# Shaping a nanobody against the protein component of ribonuclease P

The target is the protein component of ribonuclease P, the enzyme that matures the 5′ ends of transfer RNAs, from Rhodocyclales bacteria. The binder is a nanobody of 120 residues.

Target sequence: MSRVHQAEQAAVVSYAYPRTYRLCKTDDYSSVFAFRKAIRGRYFMLHYRPNGGSSARFGAVIAKRLAKRAVQRNLLKRLGRETFRLRRDDLPGCDLILRLNASVKGASKAQLREDIVTLLQRLPR

Starting nanobody: QVQLVESGGGMVQPGGSLRLSCAASGFTFSNYGMSWVRRAPGKGPEWVSYIYDEYDVIIYADSVKGRFTISRDNAKNTLYLQMNSLKPEDTALYYCARTDYIGGRIRTYWGQGTQVTVSS

Numbering runs sequentially along each chain and does not follow an antibody scheme. The target's site comprises helical residues T26, D27, Y29, S30, S31, F33, A34 and F35, strand residues H47, R49, V61 and R99, and loop residues R36, A63 and R65. It offers aromatic surfaces alongside positive charges.

In the starting nanobody, CDR2 residues Y50, Y52, Y55 and V57 gather around target F33, and D56 forms a salt bridge with target R65. In CDR3, Y101 rests against target F35 and I106 against target S31.

All structures and binding changes described here are computational predictions, not experimental observations. Each design is made from, and compared with, the best one so far, called the parent.

## Design 1: Y52L + V57F

The predicted verdict on Y52L + V57F is a greatly impaired binder. In the parent, both residues touch target F33, and V57 also meets target V61. The variant cannot be placed reliably, so its contacts are unknown. Removing one ring and adding another nearby may spoil the fit around F33. The parent stays.

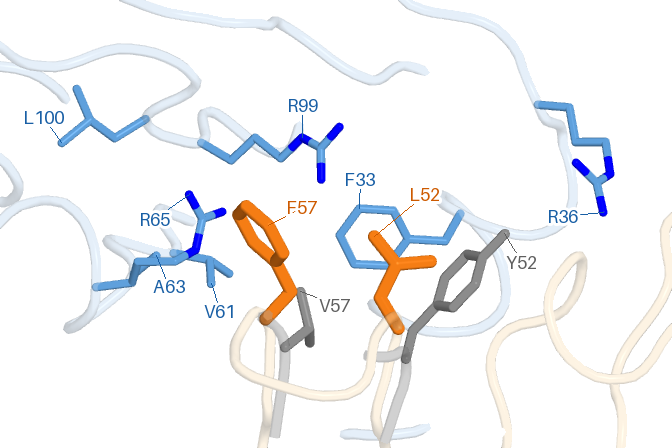
Binder replacements Y52L and V57F near target F33 and V61, with old side chains in gray, new ones in orange and target residues in blue. In every panel, a dashed line is a polar contact in that particular model; a bond that most other predictions lack is treated as absent in the text.

## Design 2: Y52V + Y101L

Set against the parent, Y52V + Y101L has far inferior predicted binding. The tyrosines that meet target F33 and F35 become smaller aliphatic residues, and no dependable bound arrangement emerges. Lost aromatic contact is a plausible cause, though either replacement could be responsible. Neither is kept.

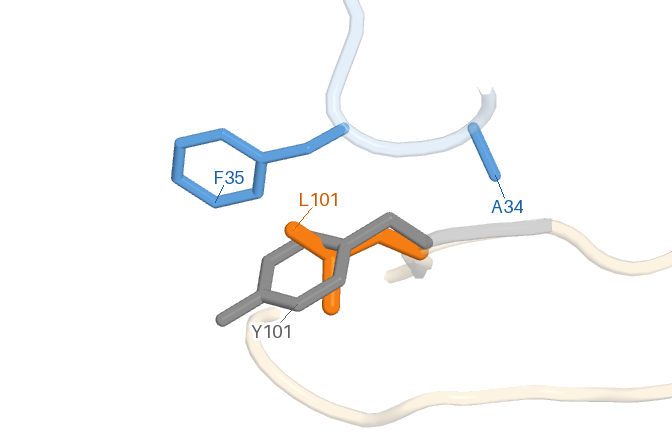
Binder Y101L near target A34 and F35, with the variant laid onto the parent's pose.

## Design 3: Y101I + I106Y

Once Y101I + I106Y is introduced, the nanobody is predicted to bind much more weakly. CDR3 loses the ring beside target F35 and gains one at the position that meets target S31. The new geometry is uncertain, but a ring elsewhere in the loop appears to be no substitute. The parent is unchanged.

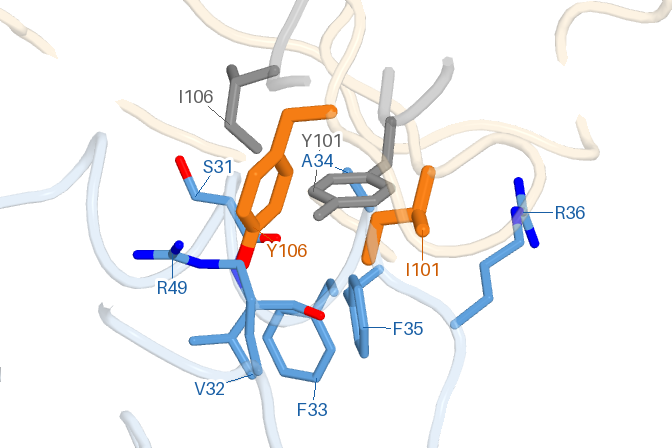
Binder Y101I and I106Y near target S31, F35 and R49, with the variant laid onto the parent's pose.

## Design 4: Y55T + T99S

Given Y55T + T99S, the nanobody is expected to bind worse. Binder Y55 lies against target F33, H47 and R99, whereas the short threonine only grazes target R65. Binder T99 lightly touches target S30, S31 and A34, and serine retains only the brush with A34.

Binder Y32 gains contact with target R36, and binder D53 forms a salt bridge with target R99. These gains apparently fail to make up for the tyrosine's broad surface, and the pair is dropped.

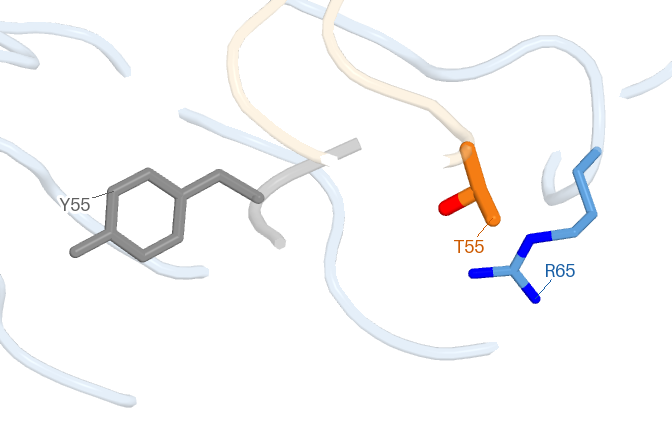
Binder Y55T near target R65, with the parent laid onto the new pose.

## Design 5: Y101I + I106N

Between the parent and Y101I + I106N, the better predicted binder is the parent, by far. The original residues meet target F35 and S31, while their replacements have no trustworthy placement. Y101I is shared with design 3, which casts suspicion on it without isolating it. The starting nanobody remains the parent.

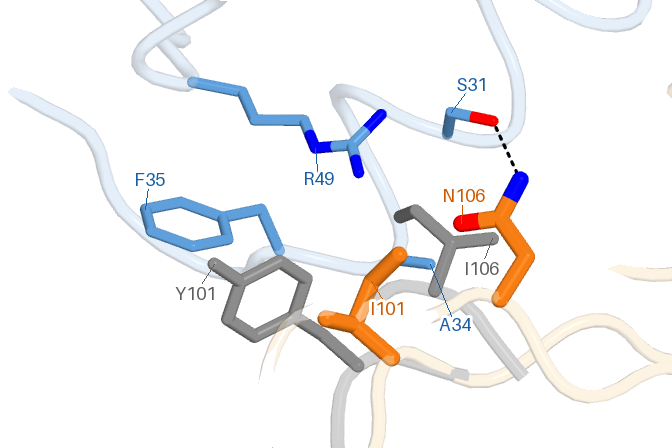
Binder Y101I and I106N near target S31, A34, F35 and R49.

## Design 6: Y32N + Y52H

For Y32N + Y52H, the computed verdict is an improved binder. Binder position 32 lightly touches target R36 before and after. Y52 leans on target F33, but H52 has no persistent contact with the target.

These contacts do not explain the gain. They do suggest that position 52 need not touch F33, so loss of that contact alone is a poor explanation for designs 1 and 2. Both replacements are carried forward in the new parent.

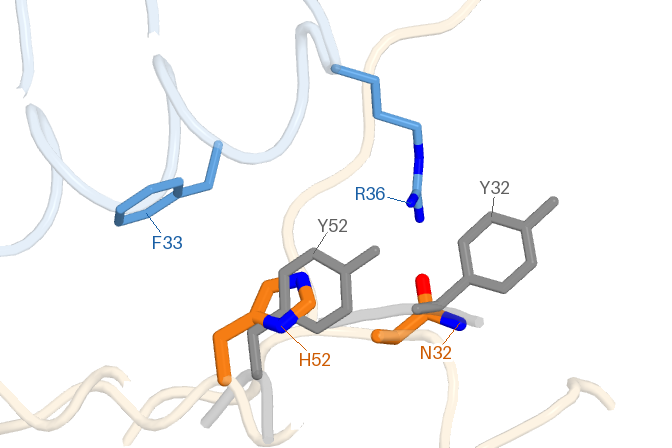
Binder Y32N and Y52H near target F33 and R36.

## Design 7: N31S + Y101F

Compared with the new parent, N31S + Y101F is about equal in predicted binding. Binder N31 makes a backbone hydrogen bond to target R36, which the serine merely skims. F101 lies against target F35 just as tyrosine does, suggesting that the hydroxyl is dispensable when the ring remains. The parent is retained.

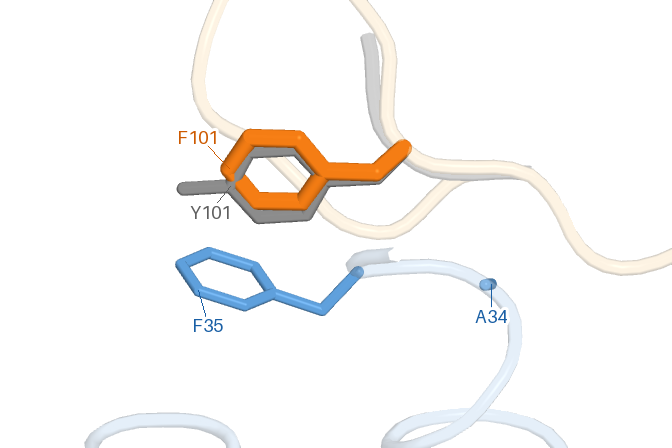
Binder Y101F near target A34 and F35.

## Design 8: Y50F + T99L

With Y50F + T99L in place, modelled binding is neither clearly tighter nor weaker. F50 preserves the tyrosine's contacts with target S30 and F33, while binder position 99 shifts from target A34 to S30.

Binder Y101 adds contact with target A34 and R49, including a hydrogen bond to R49, but binder I106 leaves target S31. Gains and losses may roughly cancel. The pair is not adopted.

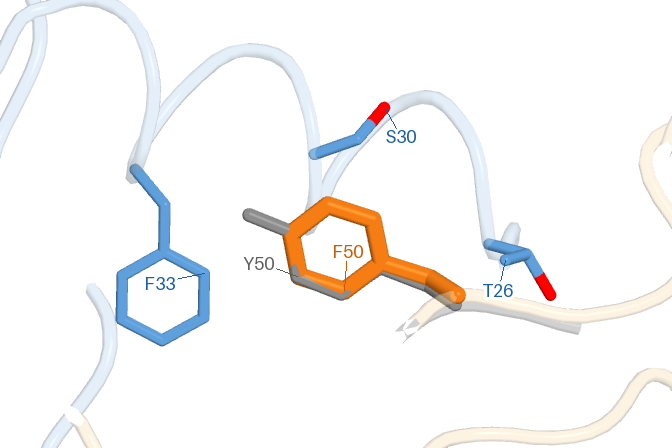
Binder Y50F near target T26, S30 and F33.

## Design 9: D56E + D100M

If the nanobody receives D56E + D100M, it is expected to bind better. D56 touches target A63 and forms a salt bridge with target R65. Glutamate, one methylene longer, keeps the bridge and rests against R65 itself in place of A63. Binder position 100 only brushes target A34 as either residue.

Binder Y50 also gains contact with target T26, while binder Y55 loses a backbone hydrogen bond to target R99. The longer acid may suit the arginine better, but removing the charge at position 100 could also contribute. This design becomes the parent.

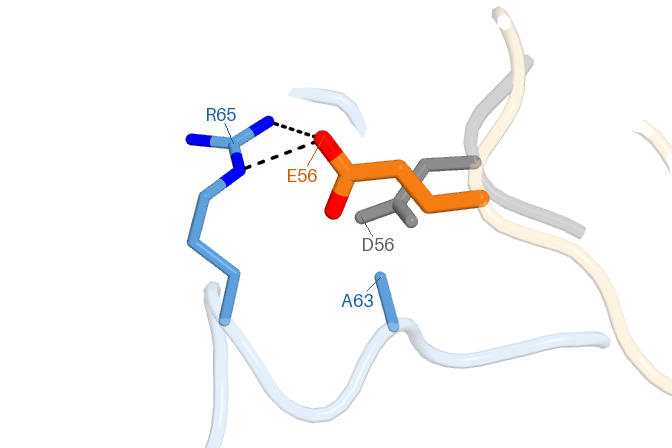
Binder D56E near target A63 and R65.

## Design 10: Y50H + T99F

Of the parent and Y50H + T99F, the parent is predicted to bind far better. Y50 spans target T26, S30 and F33, whereas H50 touches only S30, to which it hydrogen bonds. Binder T99 meets target S30 and A34, and the bulkier F99 meets D27, S30 and S31.

Binder S35 gains a hydrogen bond to target S30 and binder Y101 reaches target A34, while binder I106 loses target R49. The new contacts may be poor compensation for less coverage of F33 and a nonpolar ring among polar residues. Neither replacement is kept.

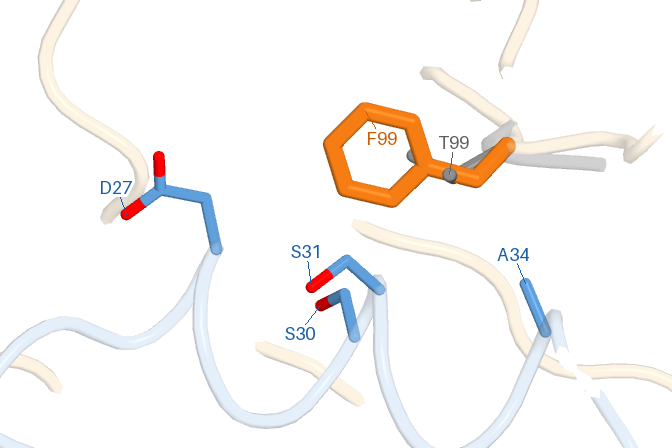
Binder T99F near target D27, S30, S31 and A34.

## Design 11: V57M + Y101L

V57M + Y101L is assessed as a much poorer binder in the prediction. M57 keeps valine's contacts with target F33 and V61 and adds Y29. L101 still meets target F35, and binder H52 now reaches target F33.

The contacts alone do not explain the decline. Leucine may match F35 less well than a flat ring does, or flexible methionine may be costly to hold in place. The parent stays.

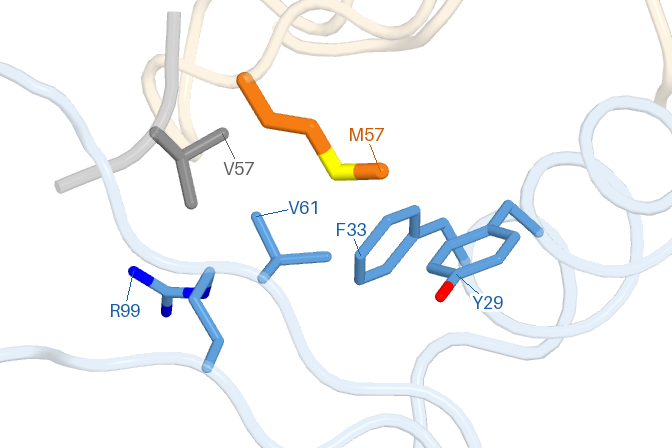
Binder V57M near target Y29, F33 and V61.

## Design 12: V57D + Y101D

Next to the parent, V57D + Y101D shows far inferior computed binding. The original residues cover target F33, V61 and F35, and the variant has no credible bound position. Burying carboxylates against nonpolar surfaces would cost them their hydration, probably even in a site rich in arginine. Both replacements are discarded.

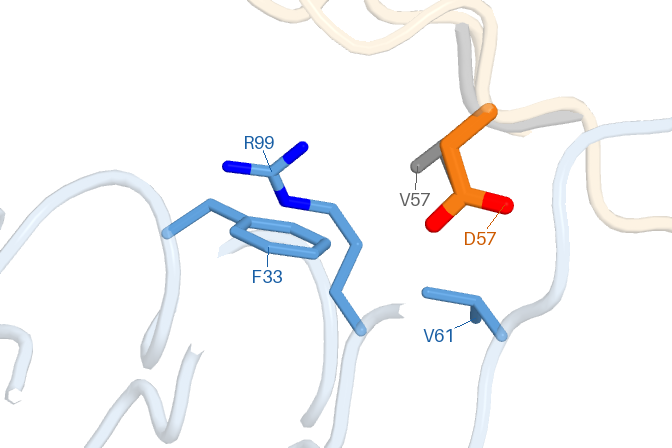
Binder V57D near target F33, V61 and R99, with the variant laid onto the parent's pose.

## Design 13: S35G + Y55F

Introducing S35G + Y55F makes the nanobody a weaker predicted binder. Glycine gives up serine's slight touch on target S30, although binder W47 gains contact there. F55 retains the tyrosine's neighbors, target F33, H47 and R99. The cause is not evident from these contacts, and could be either the missing hydroxyl or a more flexible backbone. The pair is not kept.

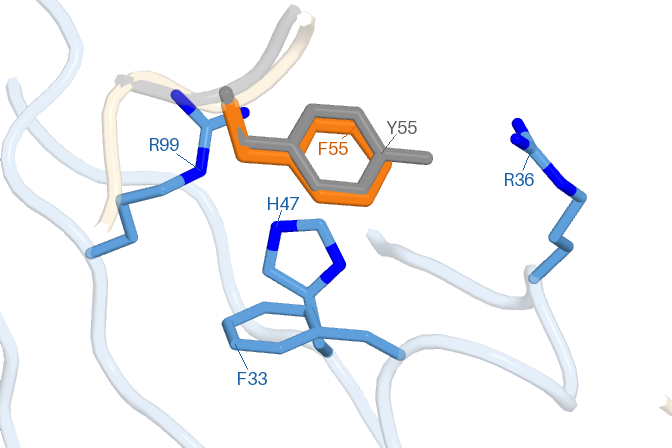
Binder Y55F near target F33, H47 and R99, with the parent laid onto the new pose.

## Design 14: Y50W + Y55Q

Given Y50W + Y55Q, the nanobody is expected to bind far worse. Both tyrosines touch target F33, with Y50 extending to target T26 and S30, and Y55 to target H47 and R99. The variant's placement is too uncertain to interpret. Tryptophan may crowd the helix, and glutamine lacks an aromatic face. The parent stands.

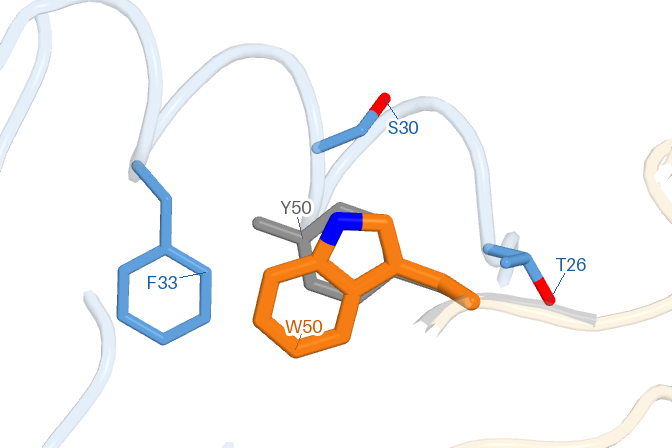
Binder Y50W near target T26, S30 and F33, with the variant laid onto the parent's pose.

## Design 15: Y55W + Y101V

Between the parent and Y55W + Y101V, predicted binding favors the parent. W55 meets the same target residues as tyrosine, F33, H47 and R99. V101 keeps target F35 and adds A34, while binder T99 loses target S30. Similar neighbors may conceal a poorer match in shape at either replaced position. Neither replacement is carried forward.

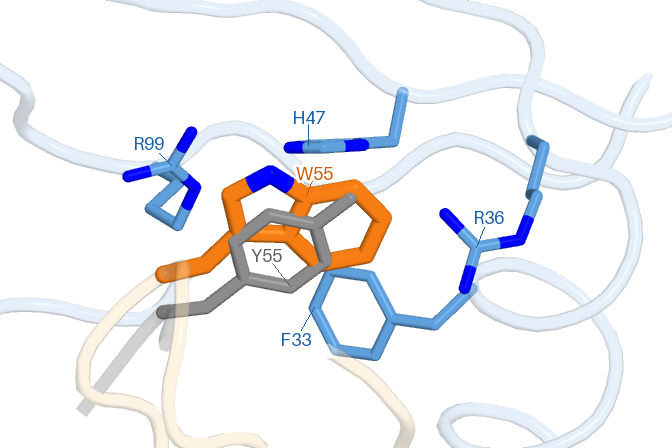
Binder Y55W near target F33, H47 and R99.

## Design 16: T99N + I106Q

The predicted verdict on T99N + I106Q is a roughly equivalent binder. Binder position 99 trades close contact with target S30 and A34 for a hydrogen bond to S30. Position 106 trades contact with target R49 for a hydrogen bond to target S31.

Binder N31 gains a backbone hydrogen bond to target R36, binder Y101 reaches target A34 and R49, and binder Y50 loses target T26. The helix's serines seem to accept polar partners without net benefit, so the parent is retained.

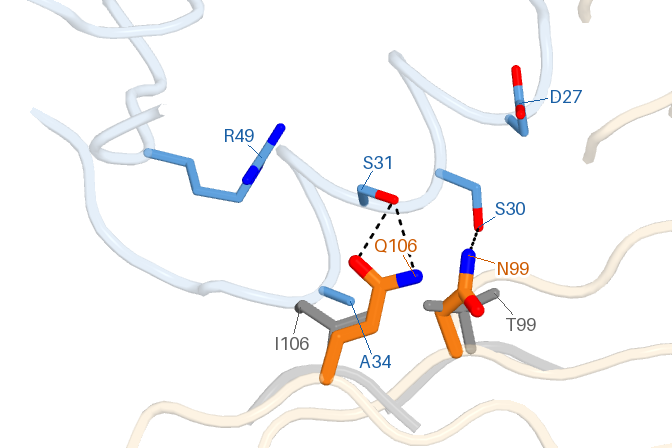
Binder T99N and I106Q near target S30, S31, A34 and R49.

## The final nanobody: Y32N + Y52H + D56E + D100M

Design 9 is the best overall. It is predicted to bind far better than the starting nanobody, with moderate confidence in its modelled interface.

Final sequence: QVQLVESGGGMVQPGGSLRLSCAASGFTFSNNGMSWVRRAPGKGPEWVSYIHDEYEVIIYADSVKGRFTISRDNAKNTLYLQMNSLKPEDTALYYCARTMYIGGRIRTYWGQGTQVTVSS

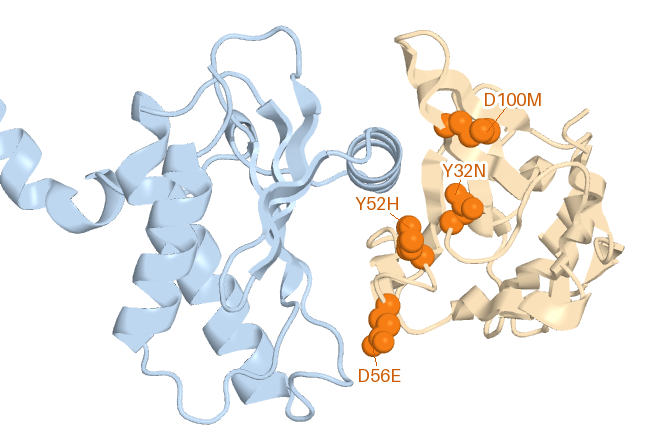
The whole final complex, with the target in pale blue, the binder in pale orange and side chains that differ from the start as orange spheres.

## What this target wants from a binder

Because replacements come in pairs, preferences at single positions are inferences. The predictions favor aromatic and compact nonpolar side chains around target F33, supplied by binder Y50, Y55 and V57. Phenylalanine appears acceptable at position 50, whereas every design replacing Y55 or V57 fares worse. Against target F35, they favor tyrosine or phenylalanine at binder position 101.

Around this core, the favored design pairs binder E56 with target R65 and hydrogen bonds binder N32 to target R36. Binder W47 covers target T26 and D27, and binder I59 meets target Y29, though neither is varied. Binder H52 and M100 accompany improvements without a clear contact role, and positions 99 and 106 together tolerate amides that hydrogen bond to the target's serines.

The predictions argue against aliphatic residues at binder position 101, acids facing the nonpolar patch, extra bulk at 57, and pairs that put histidine or tryptophan at 50. They favor preserving the fit around target F33 and F35 while adjusting the residues at its edge.